A nanobody against a Methanocella DUF2551 protein

The surface this nanobody covers on its target, a DUF2551 domain-containing protein from Methanocella, is built from helices and their adjoining loops. It mixes hydrophobic side chains with a histidine and several polar and charged groups.

Target: MDFVVNEITKRLYEYLATDVHGIRRVVLQAFVKMKSLTADTLHRMLRERGFCITLKQVTAMLGVIHSKLGILHAHKNSYDSRYEYSLKEKYEGIVRKALASI

Starting nanobody: EVQLVESGGGLVQPGGSLRLSCAASGRTDSIAVVGWFRQAPGKGRELVASIDTDIGFTYYPDSVEGRFTISRDNAKRMVYLQMNSLRAEDTAVYYCAAVSSSSRGGRYLYWGQGTQVTVSS

Numbering runs sequentially along each chain, without an antibody scheme. The structures are models, and every verdict on whether a mutation strengthens, weakens or maintains binding comes from computation rather than measurement.

At the start, CDR1 rests Ala32 and Val33 on the target's Thr18 and Val20. In CDR2, Ser50 hydrogen bonds to the target's His21, Asp54 pairs with its Arg24, the Gly56 backbone bonds to its Gln57, and Ile55 and Phe57 make packing contacts. CDR3 adds Val99 and Gly106. Each trial is made on, and compared with, the working design, meaning the best so far.

The first trial, I55F+S101M, is predicted to be very harmful. Ile55 in CDR2 packs against the target's Ala60 and Met61, while Ser101 in CDR3 only grazes its Glu14 and Thr18. With both enlarged, the model cannot place the nanobody reliably. Crowding is plausible, but neither mutation can be singled out.

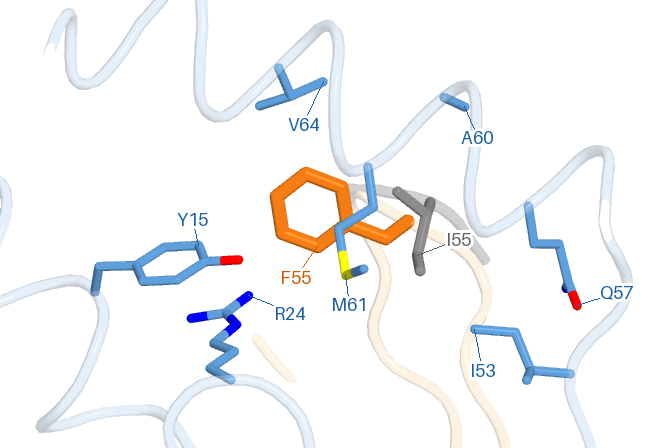
I55F near the target's Ala60, Met61 and Val64, with the old side chain gray, the new one orange and target residues blue. In every panel, a dashed line is a polar contact in that particular model; the discussion ignores those that don't recur across predictions.

F57W is predicted to be harmful. The binder's Phe57 lies on the target's His21, Ile23 and Ile53. Tryptophan keeps these, reaches Phe51 and Gln57, and hydrogen bonds to the Cys52 backbone, while the binder's Asp52 gains a salt bridge to the target's Arg24. The added contacts do not explain the decline, though the larger ring may fit less comfortably.

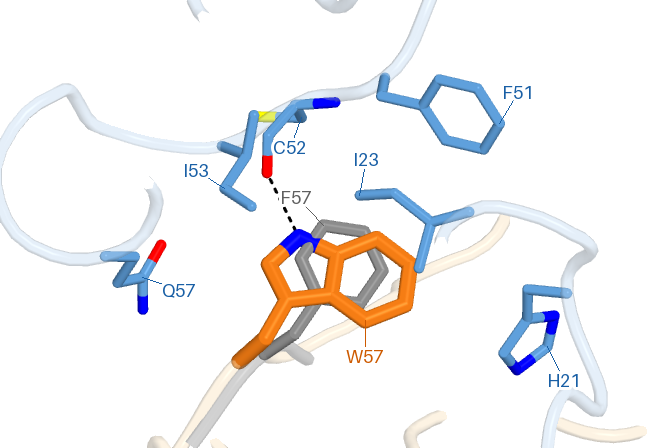
F57W with the target's His21, Ile23, Phe51, Cys52, Ile53 and Gln57.

I51V, in CDR2, is predicted to be harmless, with no real gain either. Both side chains merely brush the target's His21, so the missing carbon probably matters little to the interface. The working design keeps isoleucine.

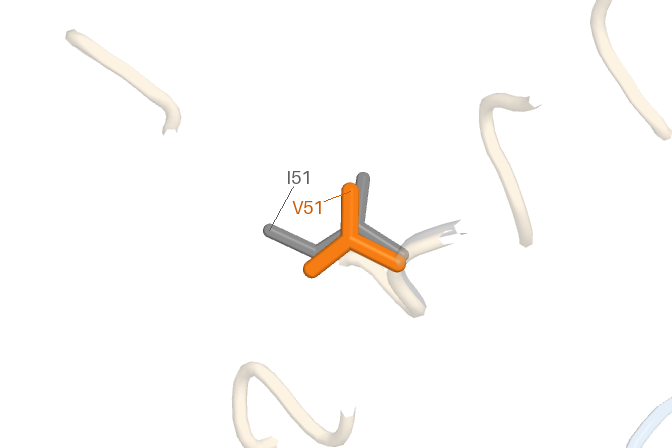
I51V, with no target residue near enough to draw.

Next door, S50M is predicted to be severely harmful. Ser50 hydrogen bonds to the target's His21, and with methionine no dependable binding arrangement emerges. The longer side chain has no hydroxyl and may also lack room.

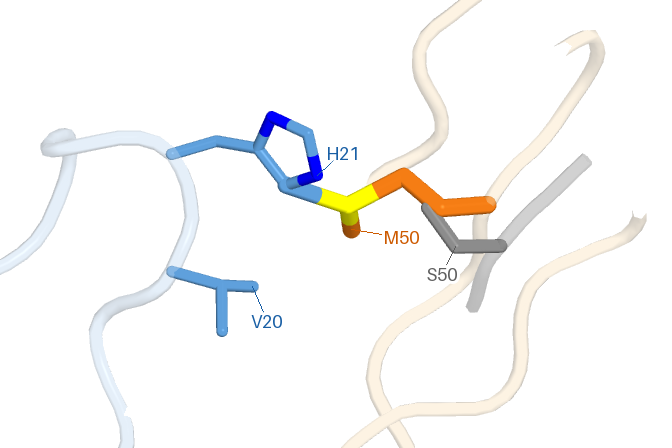
S50M beside the target's Val20 and His21.

The trial of F57G is predicted to be very harmful. Glycine removes the whole ring that covers the target's His21, Ile23 and Ile53, and the docking becomes uncertain. That packing probably helps anchor CDR2, and glycine may loosen the loop as well.

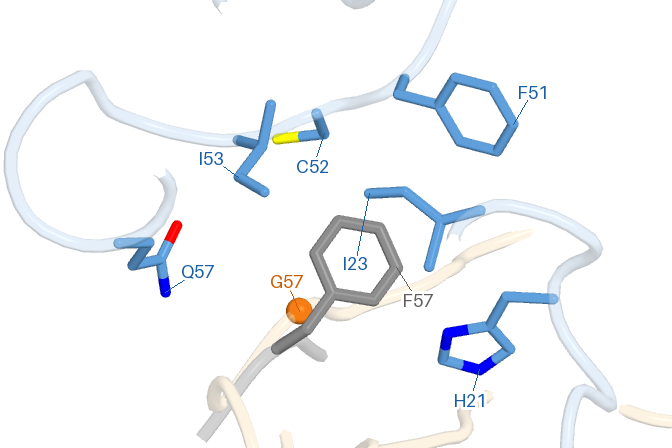
F57G with the target's His21, Ile23 and Ile53.

In CDR3, G106T is predicted to be harmless. Gly106 makes a backbone-to-backbone hydrogen bond with the target's Ala17, whereas threonine packs on Thr18 and Val20 instead. The exchange appears to be about even, and glycine stays.

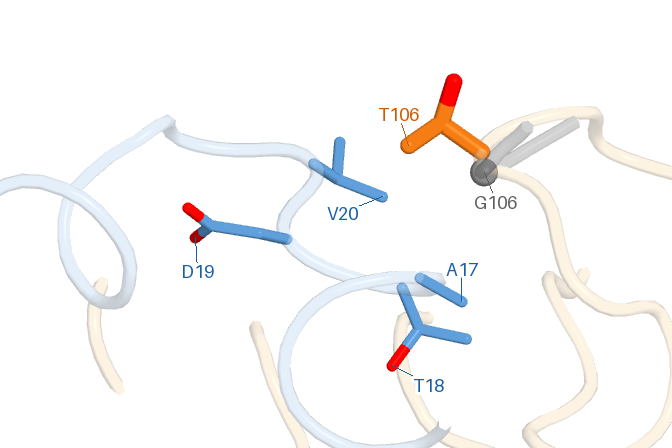
G106T alongside the target's Ala17, Thr18, Asp19 and Val20.

V99L is predicted to be strongly harmful. Val99 in CDR3 sits against the target's Val20, and leucine leaves the complex without a well-defined geometry. Both are hydrophobic, so the likely issue is shape: leucine is longer and branches farther from the backbone.

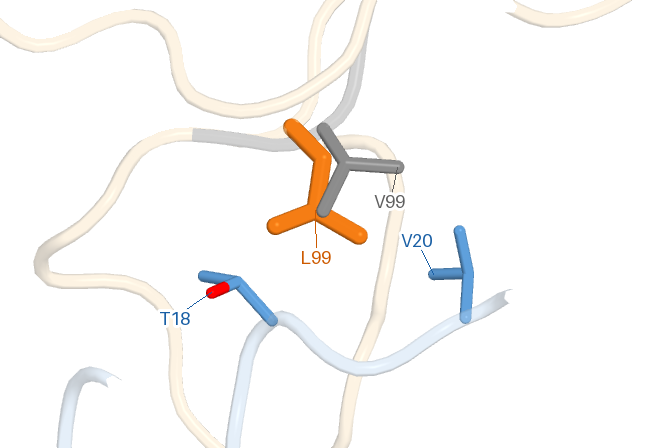
V99L next to the target's Thr18 and Val20.

S102R is predicted to be harmless and leaves the working design as it is. Neither serine nor arginine at this CDR3 position holds a lasting contact with the target, so the added charge finds no steady partner.

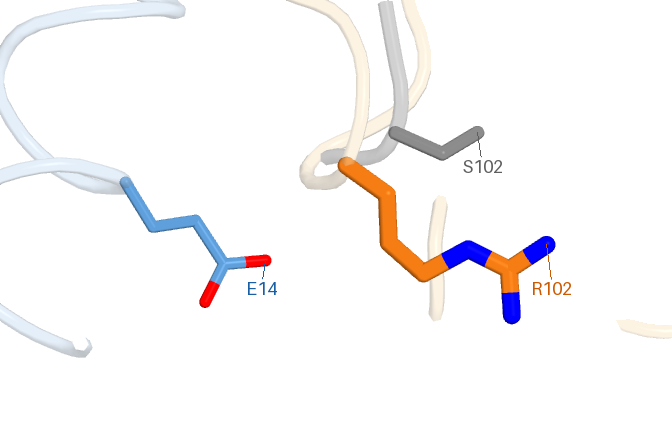
S102R with the target's Glu14.

Another trial, S50R, is predicted to be very harmful. As with methionine, replacing the serine that bonds to the target's His21 yields no convincing complex. Arginine can donate hydrogen bonds, so polarity alone is not enough, and the two results suggest that this position needs something small.

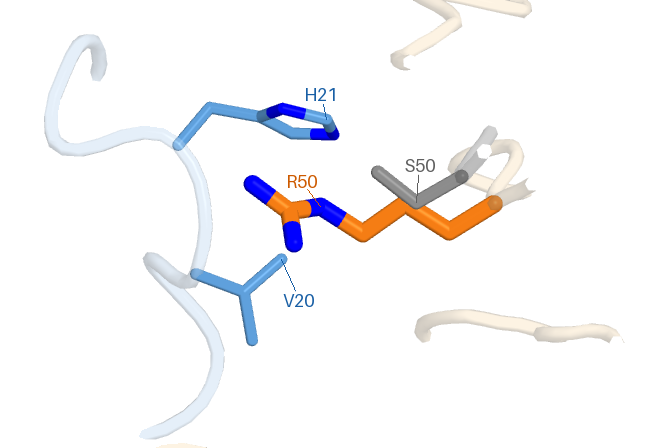
S50R beside the target's Val20 and His21.

G105S is predicted to be helpful and enters the working design. Gly105 in CDR3 skims the target's Ala17, and serine skims both Ala17 and Thr18. Such faint contacts hardly account for the gain; serine may instead steady the loop by restricting its backbone.

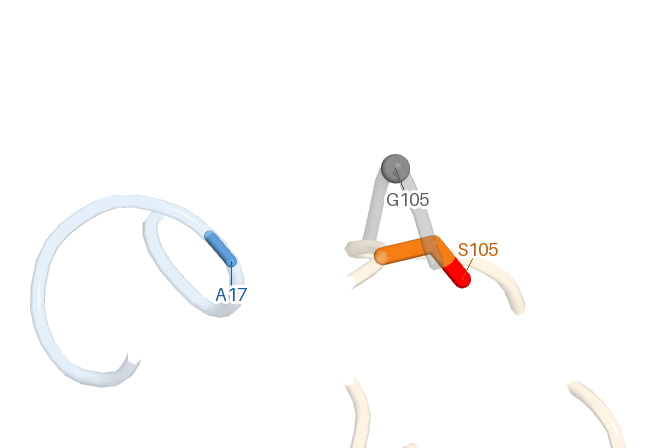
G105S near the target's Ala17.

F57Y is predicted to be helpful and is carried forward with Ser105. Tyrosine retains phenylalanine's packing on the target's His21, Ile23 and Ile53 and extends it to Cys52. In CDR3, Val99 now also meets the target's Thr18, and Arg104 lies against its Glu14. Adding only a hydroxyl may fill out the site while preserving the fit of a single ring.

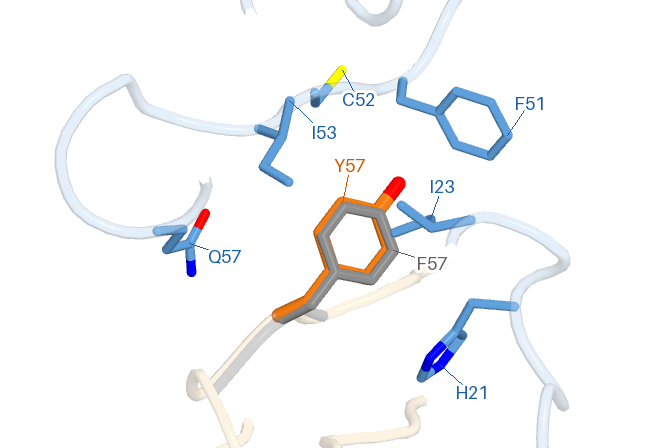
F57Y with the target's His21, Ile23, Cys52 and Ile53.

The isomeric swap I55L is predicted to be harmful. Leucine keeps the target's Met61 but trades Ala60 for Ile65. The binder's Asp54 switches its salt bridge from the target's Arg24 to Lys68, and the binder's Asp52 takes over Arg24. Its Tyr59 meets the target's His21, while its Tyr57 loses Cys52. Moving one branch seems enough to reseat CDR2 less favorably.

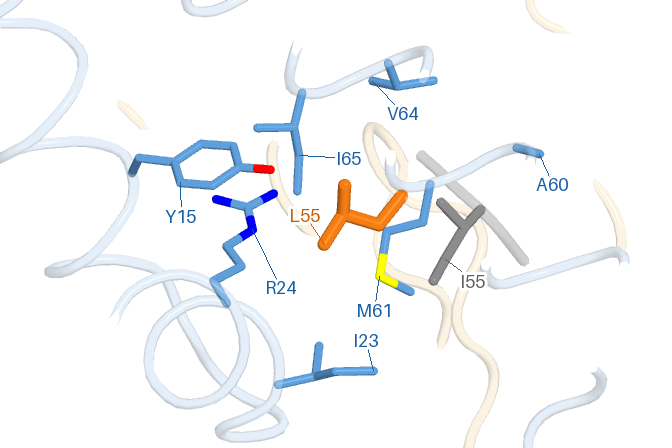
I55L among the target's Ala60, Met61, Val64 and Ile65.

Tried on the current working design, S102R is again predicted to be harmless. Neither residue engages the target steadily, and although the binder's Val99 loses its contact with the target's Thr18, there is no evident cost. Serine is retained.

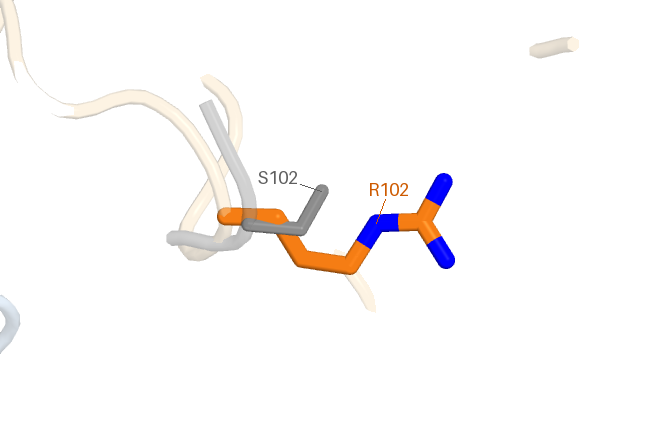
S102R, with no target residue within drawing range.

I55W is predicted to be severely harmful. Tryptophan packs on the target's Ile23 and Met61 in place of Ala60 and Met61, and the binder's Tyr57 again loses the target's Cys52. New salt bridges from the binder's Asp52 and Asp54 to the target's Arg24 and Lys68 do not compensate, nor does Val33 reaching the target's His21. The bulky ring probably cannot sit where isoleucine does.

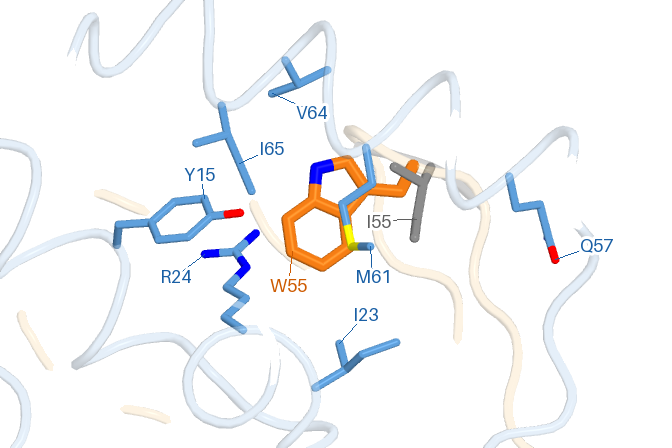
I55W with the target's Ile23, Met61, Val64 and Ile65.

The pair A32V+T53V is predicted to be helpful, and both mutations join the working design. Valine at 32 in CDR1 packs on the target's Thr18, as alanine does, perhaps more snugly. Position 53 in CDR2 has no steady contact before or after. The binder's Val33 gains the target's His21, and its Asp52 replaces Asp54 as the partner of Arg24. Similar shifts accompany harmful mutations, so they do not settle the cause, and neither valine can be credited alone.

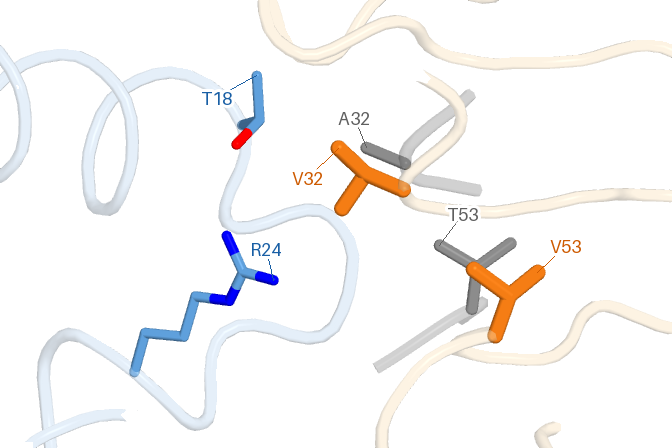
A32V+T53V with the target's Thr18 and Arg24.

Y57I is predicted to be very harmful. Isoleucine still touches the target's His21, Ile23 and Ile53 but gives up Cys52, and the binder's Arg104 no longer packs on the target's Glu14. Hydrophobicity alone seems insufficient here, presumably because a branched side chain cannot match the flat face and reach of a ring.

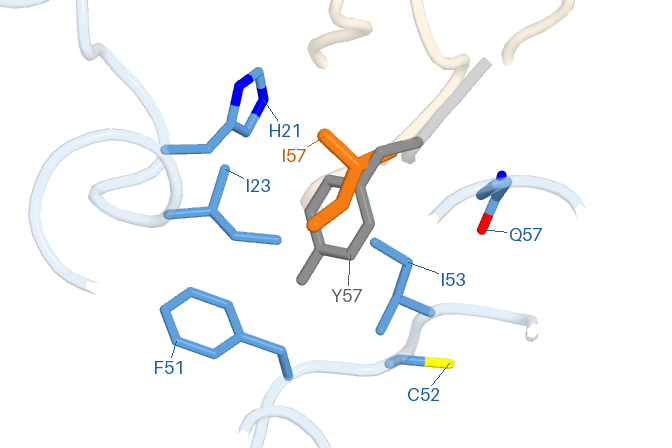
Y57I with the target's His21, Ile23, Cys52 and Ile53.

Y57L+S105G is predicted to be strongly harmful. Like isoleucine, leucine keeps the target's His21, Ile23 and Ile53 without Cys52, and the binder's Arg104 loses its packing on Glu14. The restored Gly105 forms a backbone hydrogen bond with the target's Ala17 where serine only brushed the surface. Both mutations undo earlier gains, and their shares of the loss cannot be separated.

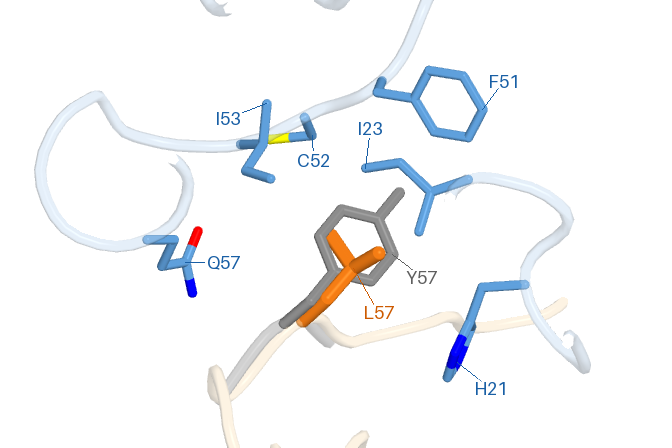
Y57L with the target's His21, Ile23, Cys52 and Ile53.

I55Q is predicted to be very harmful. Glutamine hydrogen bonds to the target's Tyr15 and packs on Tyr15, Met61 and Val64, but leaves Ala60. A polar amide is probably a poor substitute on this largely hydrophobic patch, even with a bonding partner. Leucine and tryptophan also lose Ala60, which suggests that isoleucine's particular fit matters.

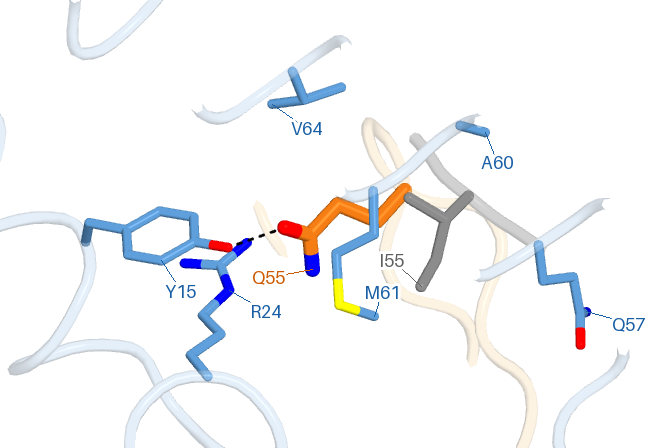
I55Q among the target's Tyr15, Ala60, Met61 and Val64.

The best design overall carries A32V+T53V+F57Y+G105S. It is predicted to bind far better than the starting nanobody, through a confidently modelled interface in which its Arg104 also forms a salt bridge with the target's Glu14.

Final nanobody: EVQLVESGGGLVQPGGSLRLSCAASGRTDSIVVVGWFRQAPGKGRELVASIDVDIGYTYYPDSVEGRFTISRDNAKRMVYLQMNSLRAEDTAVYYCAAVSSSSRSGRYLYWGQGTQVTVSS

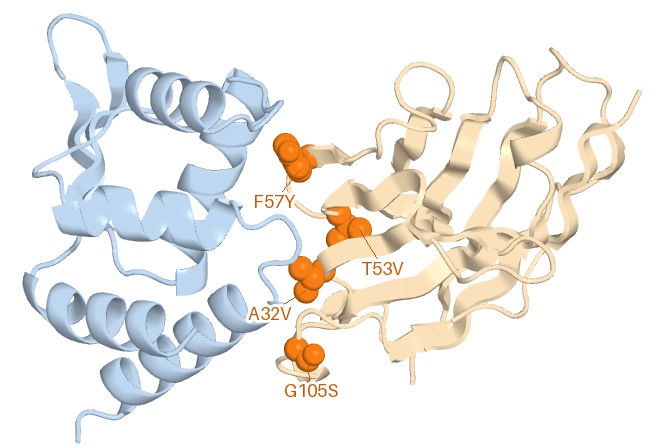
The whole final complex, with the target pale blue, the binder pale orange and side chains changed from the start as orange spheres.

The predictions favor a binder whose CDR2 fits this target closely. Binder position 57 wants a single aromatic ring, preferably tyrosine, across the target's His21, Ile23, Cys52 and Ile53. Position 55 wants isoleucine on the target's Ala60 and Met61, and position 50 a small serine bonding to His21. Around the target's Thr18 and Val20, compact hydrophobic side chains are favored, with valine at binder positions 32, 33 and 99, though the support for Val32 comes only jointly with Val53. Serine is preferred to glycine at 105. Salt bridges to the target's Arg24 and Glu14 complete the modelled interface, while binder positions 51, 102 and 106 tolerate the substitutions tried.

The predictions argue against long side chains at 50, leucine at 99, and leucine, tryptophan or glutamine at 55, as well as losing or doubling the ring at 57. On this surface, extra contacts alone do not signal a better design, and the models appear to reward a side chain of the right size and shape.